Substitutions in a nanobody against the UPF0434 protein CMQ85_03870

The target, UPF0434 protein CMQ85_03870 from a Gammaproteobacteria bacterium: MNKNLLNMLVCPVTKSKLYYNKVSNELISLPARLAFKIKDDIPVMLESEARQIDHDEYEKFKELFLK

The starting nanobody: QVQLQESGGGSVQAGGSLKLSCAASGRTSGLDVMGWFRQAPGQDREFVATINIVGGTDYADSVKGRFTISRDNAKNTGYLQMNSLKPEDTAVYYCAALVLDSRRGGRYSLYWGQGTQVTVSS

Folding the sequences together gives this model.
């Protein structure tokens, strides 16, 4: 999937910017504290299938993506 | 399920302007990202500009300040206003779209248009 297009996707819950985490191959919504998986290069943008991000992981992502 | 048709290409002299259009038809609900790419002979397809459903934009450095992407969501149409055109802008311009398919578990599909030729002569 083309990164220039993926970078423009927004969170289906908050409509906020998403961040790509290369390690887990996920799109991260910080305001929603959700991670959306990418399966076979296709993002799965369903809240019901999203992974919940706990406090420690959230703080790590803030440091990684917002600085 | 989605067809993209570019129009507005043509030939202009350096310094001129063109406005490209990309009309999306078919199952266009969930048309979240539209973009423009271009390919000159013997080169790889390169990114030009993108726009998302909330109006956020991004541009390649080579076109920033000269090109403006926009979209009309009611018409499912994207636009690329190209000003101050240079010979190096000569390429086939392709429209691209990411469309959310809620019936397939919320997966995005990527669609491409057939391309429109832009030629800028010195």
């Amino acid at each position: 999937m083309n990164k220039n297009l993926l970078n423009m996707l927004v969170c289906p819950v908050t409509k906020s910017k998403l961040y790509y985490n290369k390690v887990s191959n996920e799109l991260i919504s910080l305001p929603a504290r959700l991670a959306f998986k990418i399966k076979d290069d296709i993002p799965v943008m369903l809240e019901s299938e999203a992974r919940q991000i706990d406090h420690d992981e959230y703080e790590k992502f803030k440091e990684l993506f917002l600085k | 399920q989605v067809q993209l048709q570019e129009s507005g290409g043509g030939s202009v002299q350096a310094g001129g302007s063109l406005k490209l259009s990309c009309a999306a038809s078919g199952r266009t609900s969930g048309l979240d990202v539209m973009g423009w790419f271009r390919q000159a002979p013997g080169q790889d397809r390169e990114f030009v500009a993108t726009i998302n459903i909330v109006g956020g934009t991004d541009y390649a450095d080579s076109v920033k300040g000269r090109f403006t992407i926009s979209r009309d969501n009611a018409k499912n149409t994207g636009y690329l206003q190209m000003n101050s055109l240079k010979p190096e802008d000569t390429a086939v311009y392709y429209c691209a779209a990411l469309v959310l398919d809620s019936r397939r578990g919320g997966r995005y599909s990527l669609y491409w248009g057939q391309g429109t030729q832009v030629t800028v002569s010195s």

The site combined the target's N-terminal region, including helix residues Asn4, Leu5, Leu6 and Met8, with loop residues from Ile42 to Leu46. The nanobody approached it with all three CDRs and the framework residues Phe37 and Phe47. Numbering is sequential along each chain and follows no antibody scheme. Structures were computed, and each substitution's effect was inferred from those predictions rather than measured.

The model suggested that Gly105Tyr + Arg107Phe, both in CDR3, left affinity lower than the starting design's. Gly105 had grazed the target's Val44 and Leu46, while Arg107 lay against its Ile42 and near the like charge of its Lys39. The candidate could not be placed reliably, so any benefit from removing that repulsion remained unknown.

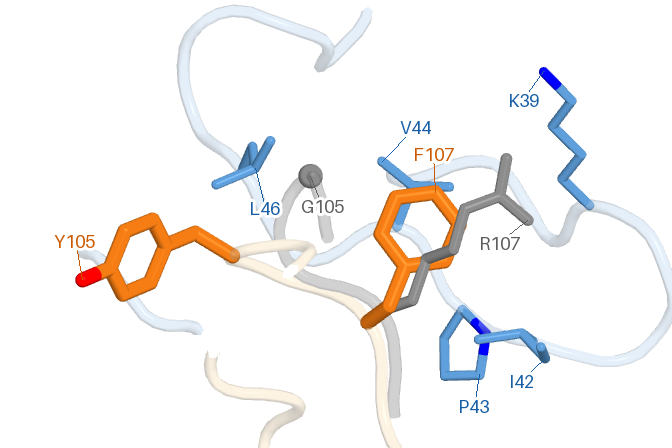
Gly105Tyr + Arg107Phe near target Lys39, Ile42, Val44 and Leu46, with old side chains gray, new ones orange and target residues blue. The close-ups each come from a single predicted structure, whose polar contacts are dashed; some don't hold up in repeat predictions, and the text doesn't count them.

The predicted binding call for Val33Thr + Asn52Asp was a loss, with no dependable pose. Val33 in CDR1 had sat against the target's Leu5, Met8 and Leu9, and Asn52 in CDR2 had hydrogen-bonded to the backbone of that Met8. Added polarity at this greasy patch, or the loss of the amide donor, could have been responsible.

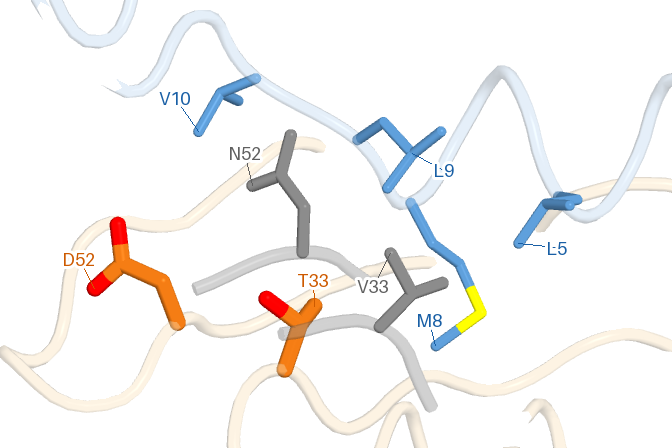
Val33Thr + Asn52Asp beside target Leu5, Met8, Leu9 and Val10.

The expected effect of Asn52Gly + Leu110Phe was weaker binding. Glycine removed the side chain that met the target's Met8, and phenylalanine enlarged a CDR3 residue resting on its Met1. The pose was uncertain, and neither substitution could be blamed alone.

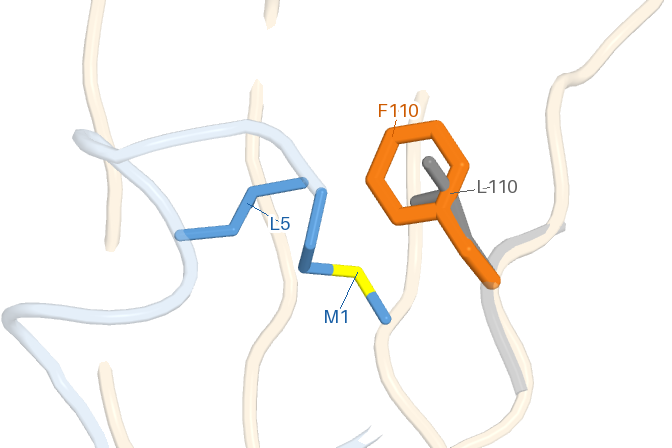
Leu110Phe, laid onto the earlier design's pose, with target Met1 and Leu5.

The model suggested that Gly56Gln left affinity about where it was. This CDR2 position only skimmed the target's Met8, and glutamine added just a light touch on its Val10. The starting design remained the best design so far.

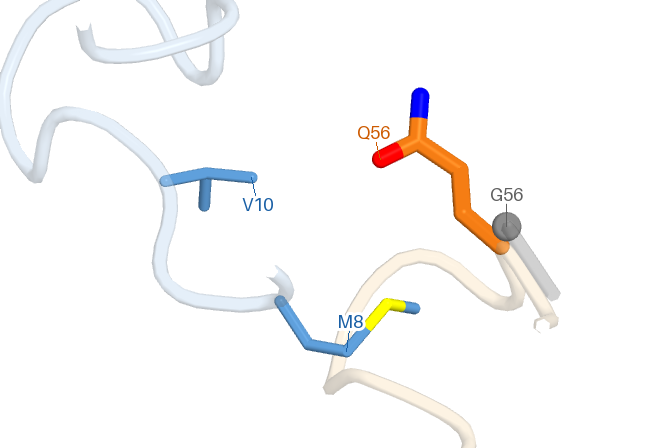
Gly56Gln near target Met8 and Val10.

For Tyr108Leu in CDR3, the predicted call was a gain. Leucine kept tyrosine's contacts with the target's Leu9, Pro43 and Met45 and added a backbone-to-backbone hydrogen bond with that Pro43. The smaller side chain probably let the main chains draw together. This became the best design so far.

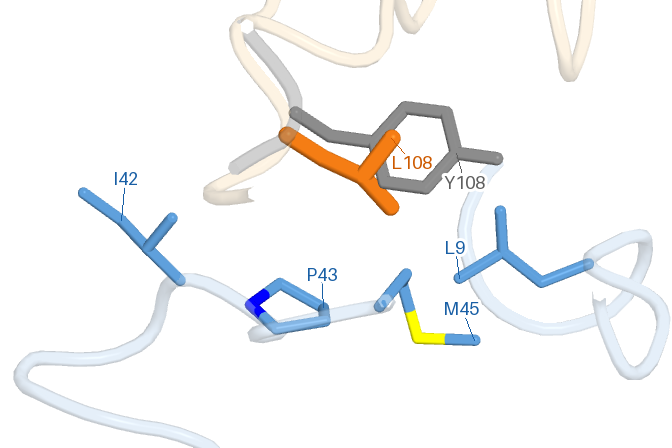
Tyr108Leu among target Leu9, Ile42, Pro43 and Met45.

Gly106Asn was expected to weaken binding. The backbone of Gly106 in CDR3 had hydrogen-bonded to that of the target's Met45, whereas asparagine lost the bond and leaned on the target's Leu46. Glycine's lack of a side chain may have been what allowed the pairing.

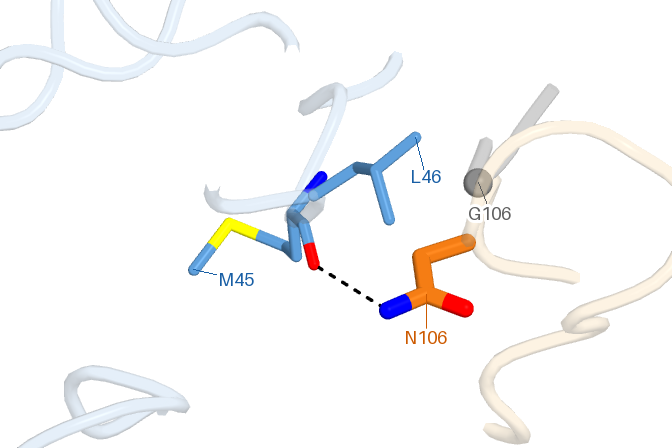
Gly106Asn beside target Met45 and Leu46.

With Ala96Val, at the base of CDR3, modelled affinity stayed about the same. Valine pressed more firmly on the target's Leu5, but the nanobody's Val33 lost its contact with that leucine and Leu98 lost the target's Leu6. The extra bulk seemed only to redistribute packing, and Ala96 stayed.

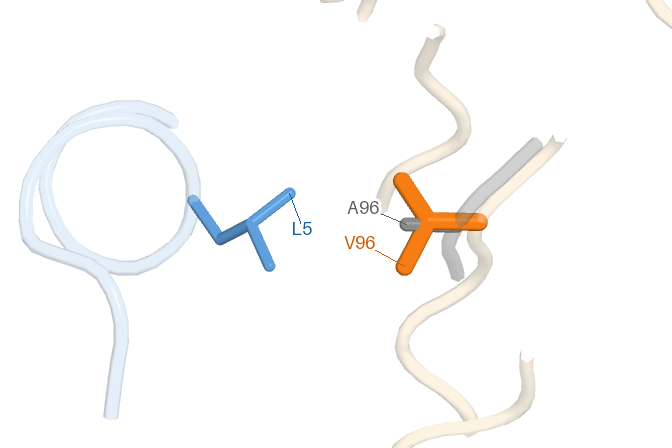
Ala96Val next to target Leu5.

The predicted call for Leu110Glu was a large loss. In the best design so far, Leu110 only brushed the target's Leu5, and the glutamate candidate had no reliable pose. So light a contact did not explain the size of the drop.

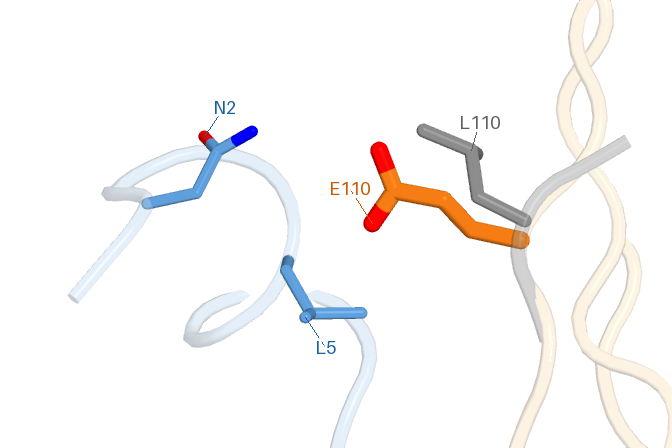
Leu110Glu near target Asn2 and Leu5.

The expected effect of Asp32Ala + Leu108Val was stronger binding. Alanine in CDR1, like aspartate, scarcely reached the target's Leu9. Valine gave up contact with that leucine but kept the target's Pro43 and Met45, along with the backbone bond. Removing a charge beside a nonpolar surface may have helped, though neither substitution was tested alone. Both were carried forward.

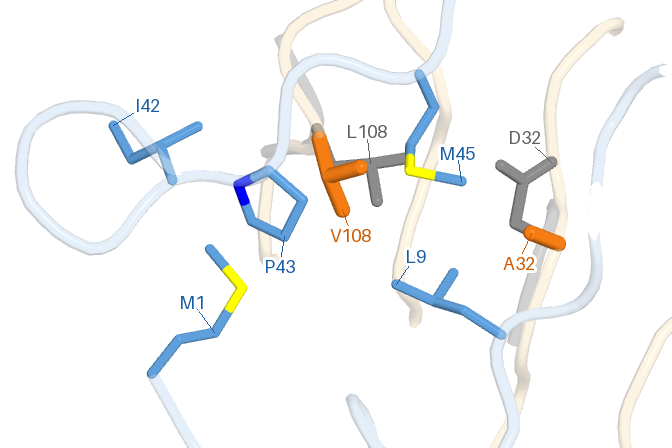
Asp32Ala + Leu108Val with target Leu9, Ile42, Pro43 and Met45.

The model suggested that Gly106Arg + Val108Tyr left affinity far lower, and it found no trustworthy pose. These were the nanobody positions whose backbones bonded to the target's Met45 and Pro43. Bulky side chains at both plausibly obstructed that close approach.

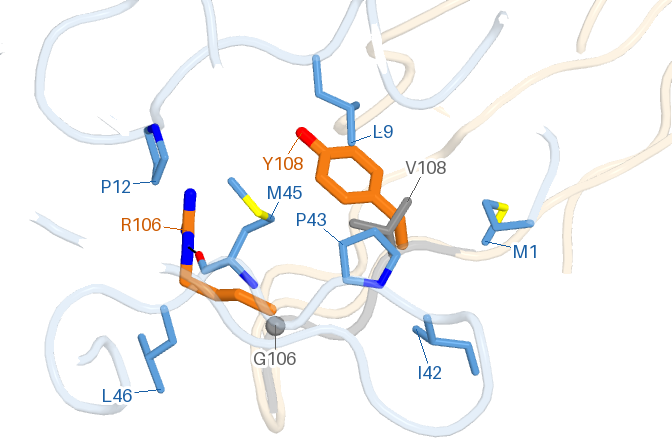
Gly106Arg + Val108Tyr near target Leu9, Pro43, Met45 and Leu46.

For Gly56Pro, the predicted call was a large loss, with the placement unresolved. Glycine had only a glancing contact with the target's Met8, and glutamine had been tolerated here. Proline's restricted backbone therefore seemed a likelier cause than its size, perhaps through distortion of CDR2.

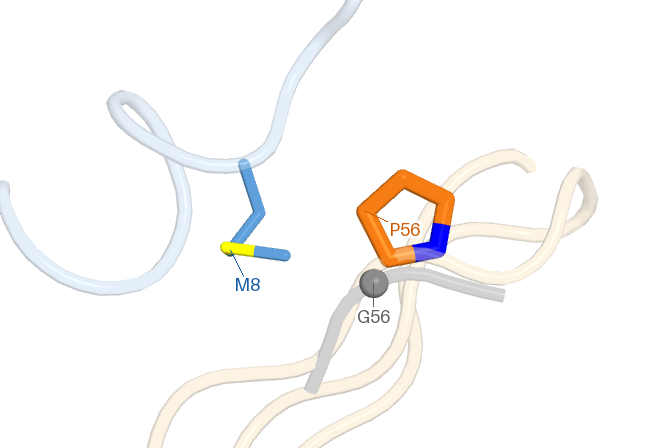
Gly56Pro beside target Met8.

Leu98Arg was expected to make binding much weaker. Leu98 in CDR3 had nestled among the target's Met1, Leu5, Leu6 and Leu9. The candidate lacked a credible pose, consistent with the cost of burying a charge in a hydrophobic cluster.

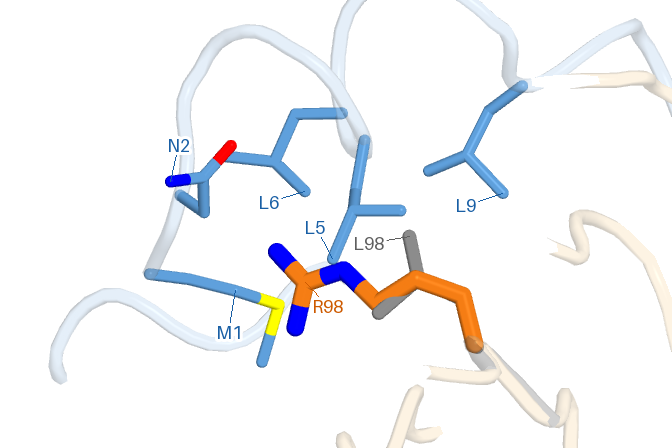
Leu98Arg, laid onto the earlier design's pose, with target Met1, Leu5, Leu6 and Leu9.

With Gly35Asp, modelled affinity fell steeply and the pose became uncertain. Gly35, at the end of CDR1, lay just within reach of the target's Leu5. Aspartate probably put bulk and charge into space that the helix needed.

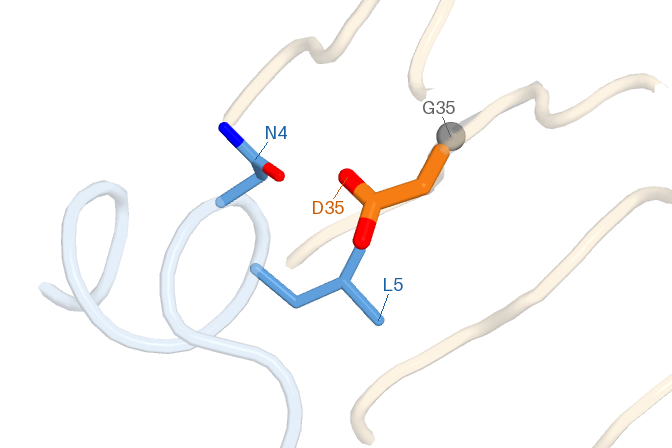
Gly35Asp, laid onto the earlier design's pose, near target Asn4 and Leu5.

The predicted call for Leu110Glu, now on the design carrying Ala32 and Val108, was a gain. Glutamate kept leucine's contact with the target's Met1, lay against its Leu5 and hydrogen-bonded to the backbone of its Asn2. The nanobody's Phe37 also gained the target's Asn4, and Val108 gained its Met1. Given the earlier loss from the same substitution, the residues at 32 and 108 apparently influenced whether glutamate could settle here. Glu110 was kept.

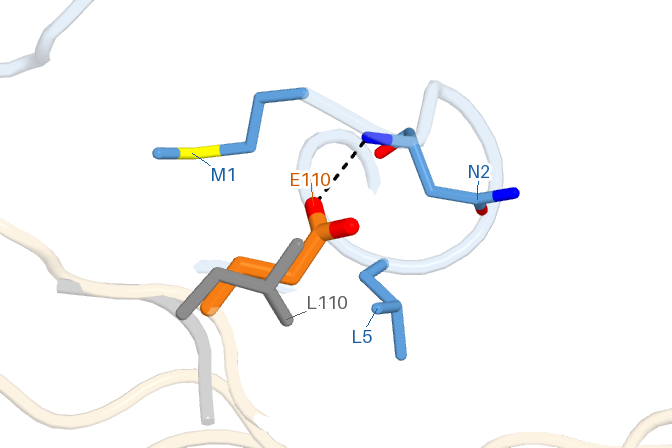
Leu110Glu with target Met1, Asn2 and Leu5.

The expected effect of Ala32Met + Gly56Ser was stronger binding. Where alanine had hardly met the target's Leu9, methionine spread across its Leu9, Val10 and Met45. Serine, like glycine, merely skimmed the target's Met8. The nanobody's Val108 traded the target's Met1 for Leu9, and Leu98 lost the target's Leu6. The contacts pointed toward methionine bridging the two parts of the site, but its effect was not isolated. Both substitutions were carried forward.

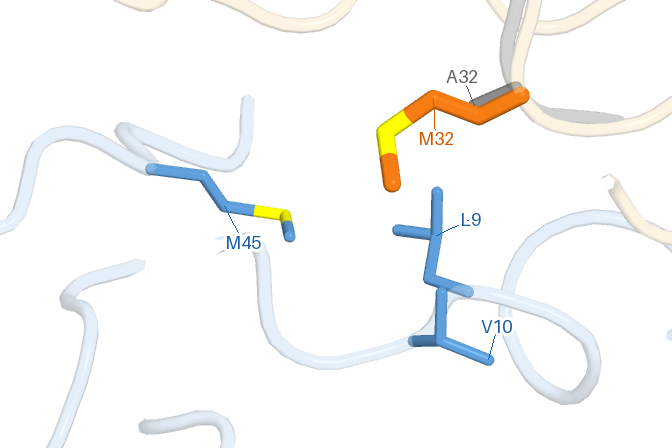
Ala32Met beside target Leu9, Val10 and Met45.

The model suggested that Leu98Met left affinity essentially unchanged. Methionine kept the target's Met1, Leu5 and Leu9 and also reached its Leu6. Either nonpolar side chain appeared to fill the space adequately, and Leu98 stayed.

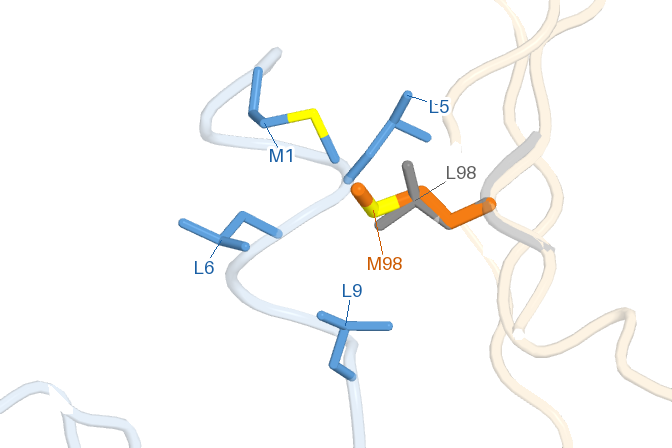
Leu98Met among target Met1, Leu5, Leu6 and Leu9.

For Ser109Tyr in CDR3, the predicted call was a gain. Serine had made no consistent contact, and tyrosine only grazed the target's Ile42, so the contacts offered little explanation. This became the best design so far.

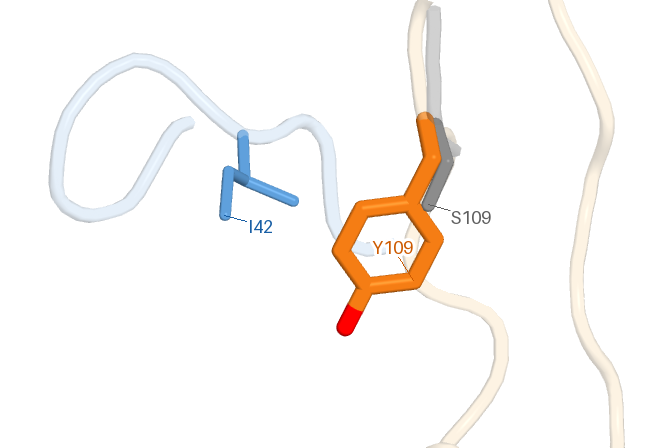
Ser109Tyr near target Ile42.

Val108Tyr was expected to weaken binding greatly. Tyrosine still met the target's Leu9, Pro43 and Met45, but the backbone bond to Pro43 disappeared, and the nanobody's Met32 lost the target's Leu9. Tyrosine had lacked that bond in the starting design too, which suggested that the ring held the main chains apart. Val108 stayed.

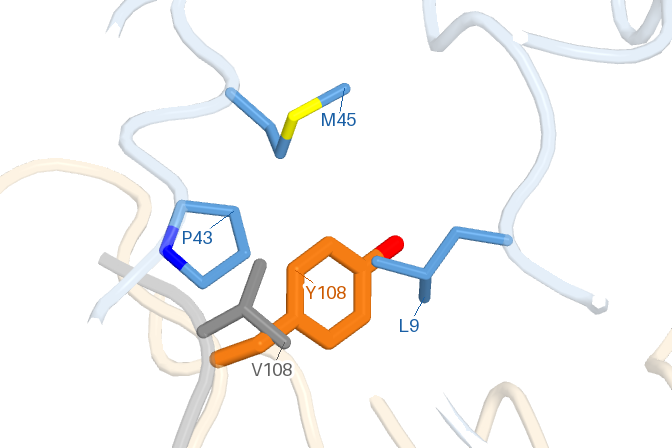
Val108Tyr among target Leu9, Pro43 and Met45.

The best design overall carried Asp32Met + Gly56Ser + Tyr108Val + Ser109Tyr + Leu110Glu. It had a confidently modelled interface and was predicted to bind far better than the start.

Its sequence: QVQLQESGGGSVQAGGSLKLSCAASGRTSGLMVMGWFRQAPGQDREFVATINIVGSTDYADSVKGRFTISRDNAKNTGYLQMNSLKPEDTAVYYCAALVLDSRRGGRVYEYWGQGTQVTVSS

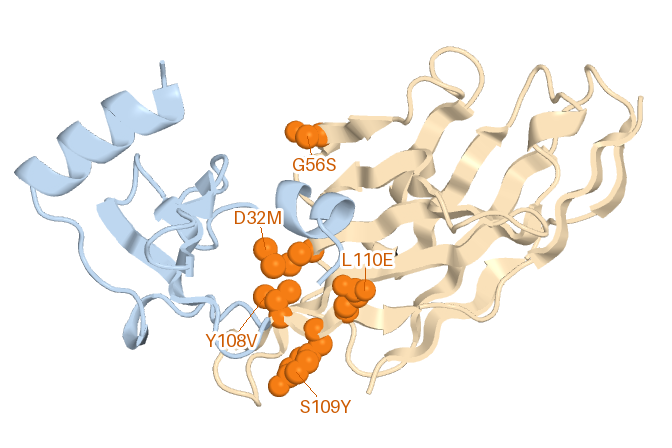
The final complex, with the target pale blue, the nanobody pale orange and side chains that differ from the start as orange spheres.

The predictions favored nonpolar cover for the target's Met1, Leu5, Met8 and Leu9, supplied by the nanobody's Val33 and by leucine or methionine at 98. In the best design, Met32 extended that cover to the target's Val10 and Met45, Phe37 and Phe47 flanked its Asn4, and Asn52 bonded to its Met8 backbone. Along the target's Pro43 and Met45, the predictions favored backbone pairing, with glycine at nanobody position 106 and a compact aliphatic residue at 108. They also preferred Tyr109, for unclear reasons, and Glu110 reaching the target's Asn2 backbone, though only once Ala32 and Val108 had been introduced. They disfavored charge at nanobody positions 35 and 98, proline at 56, the larger side chains tried at 106, and tyrosine at 108.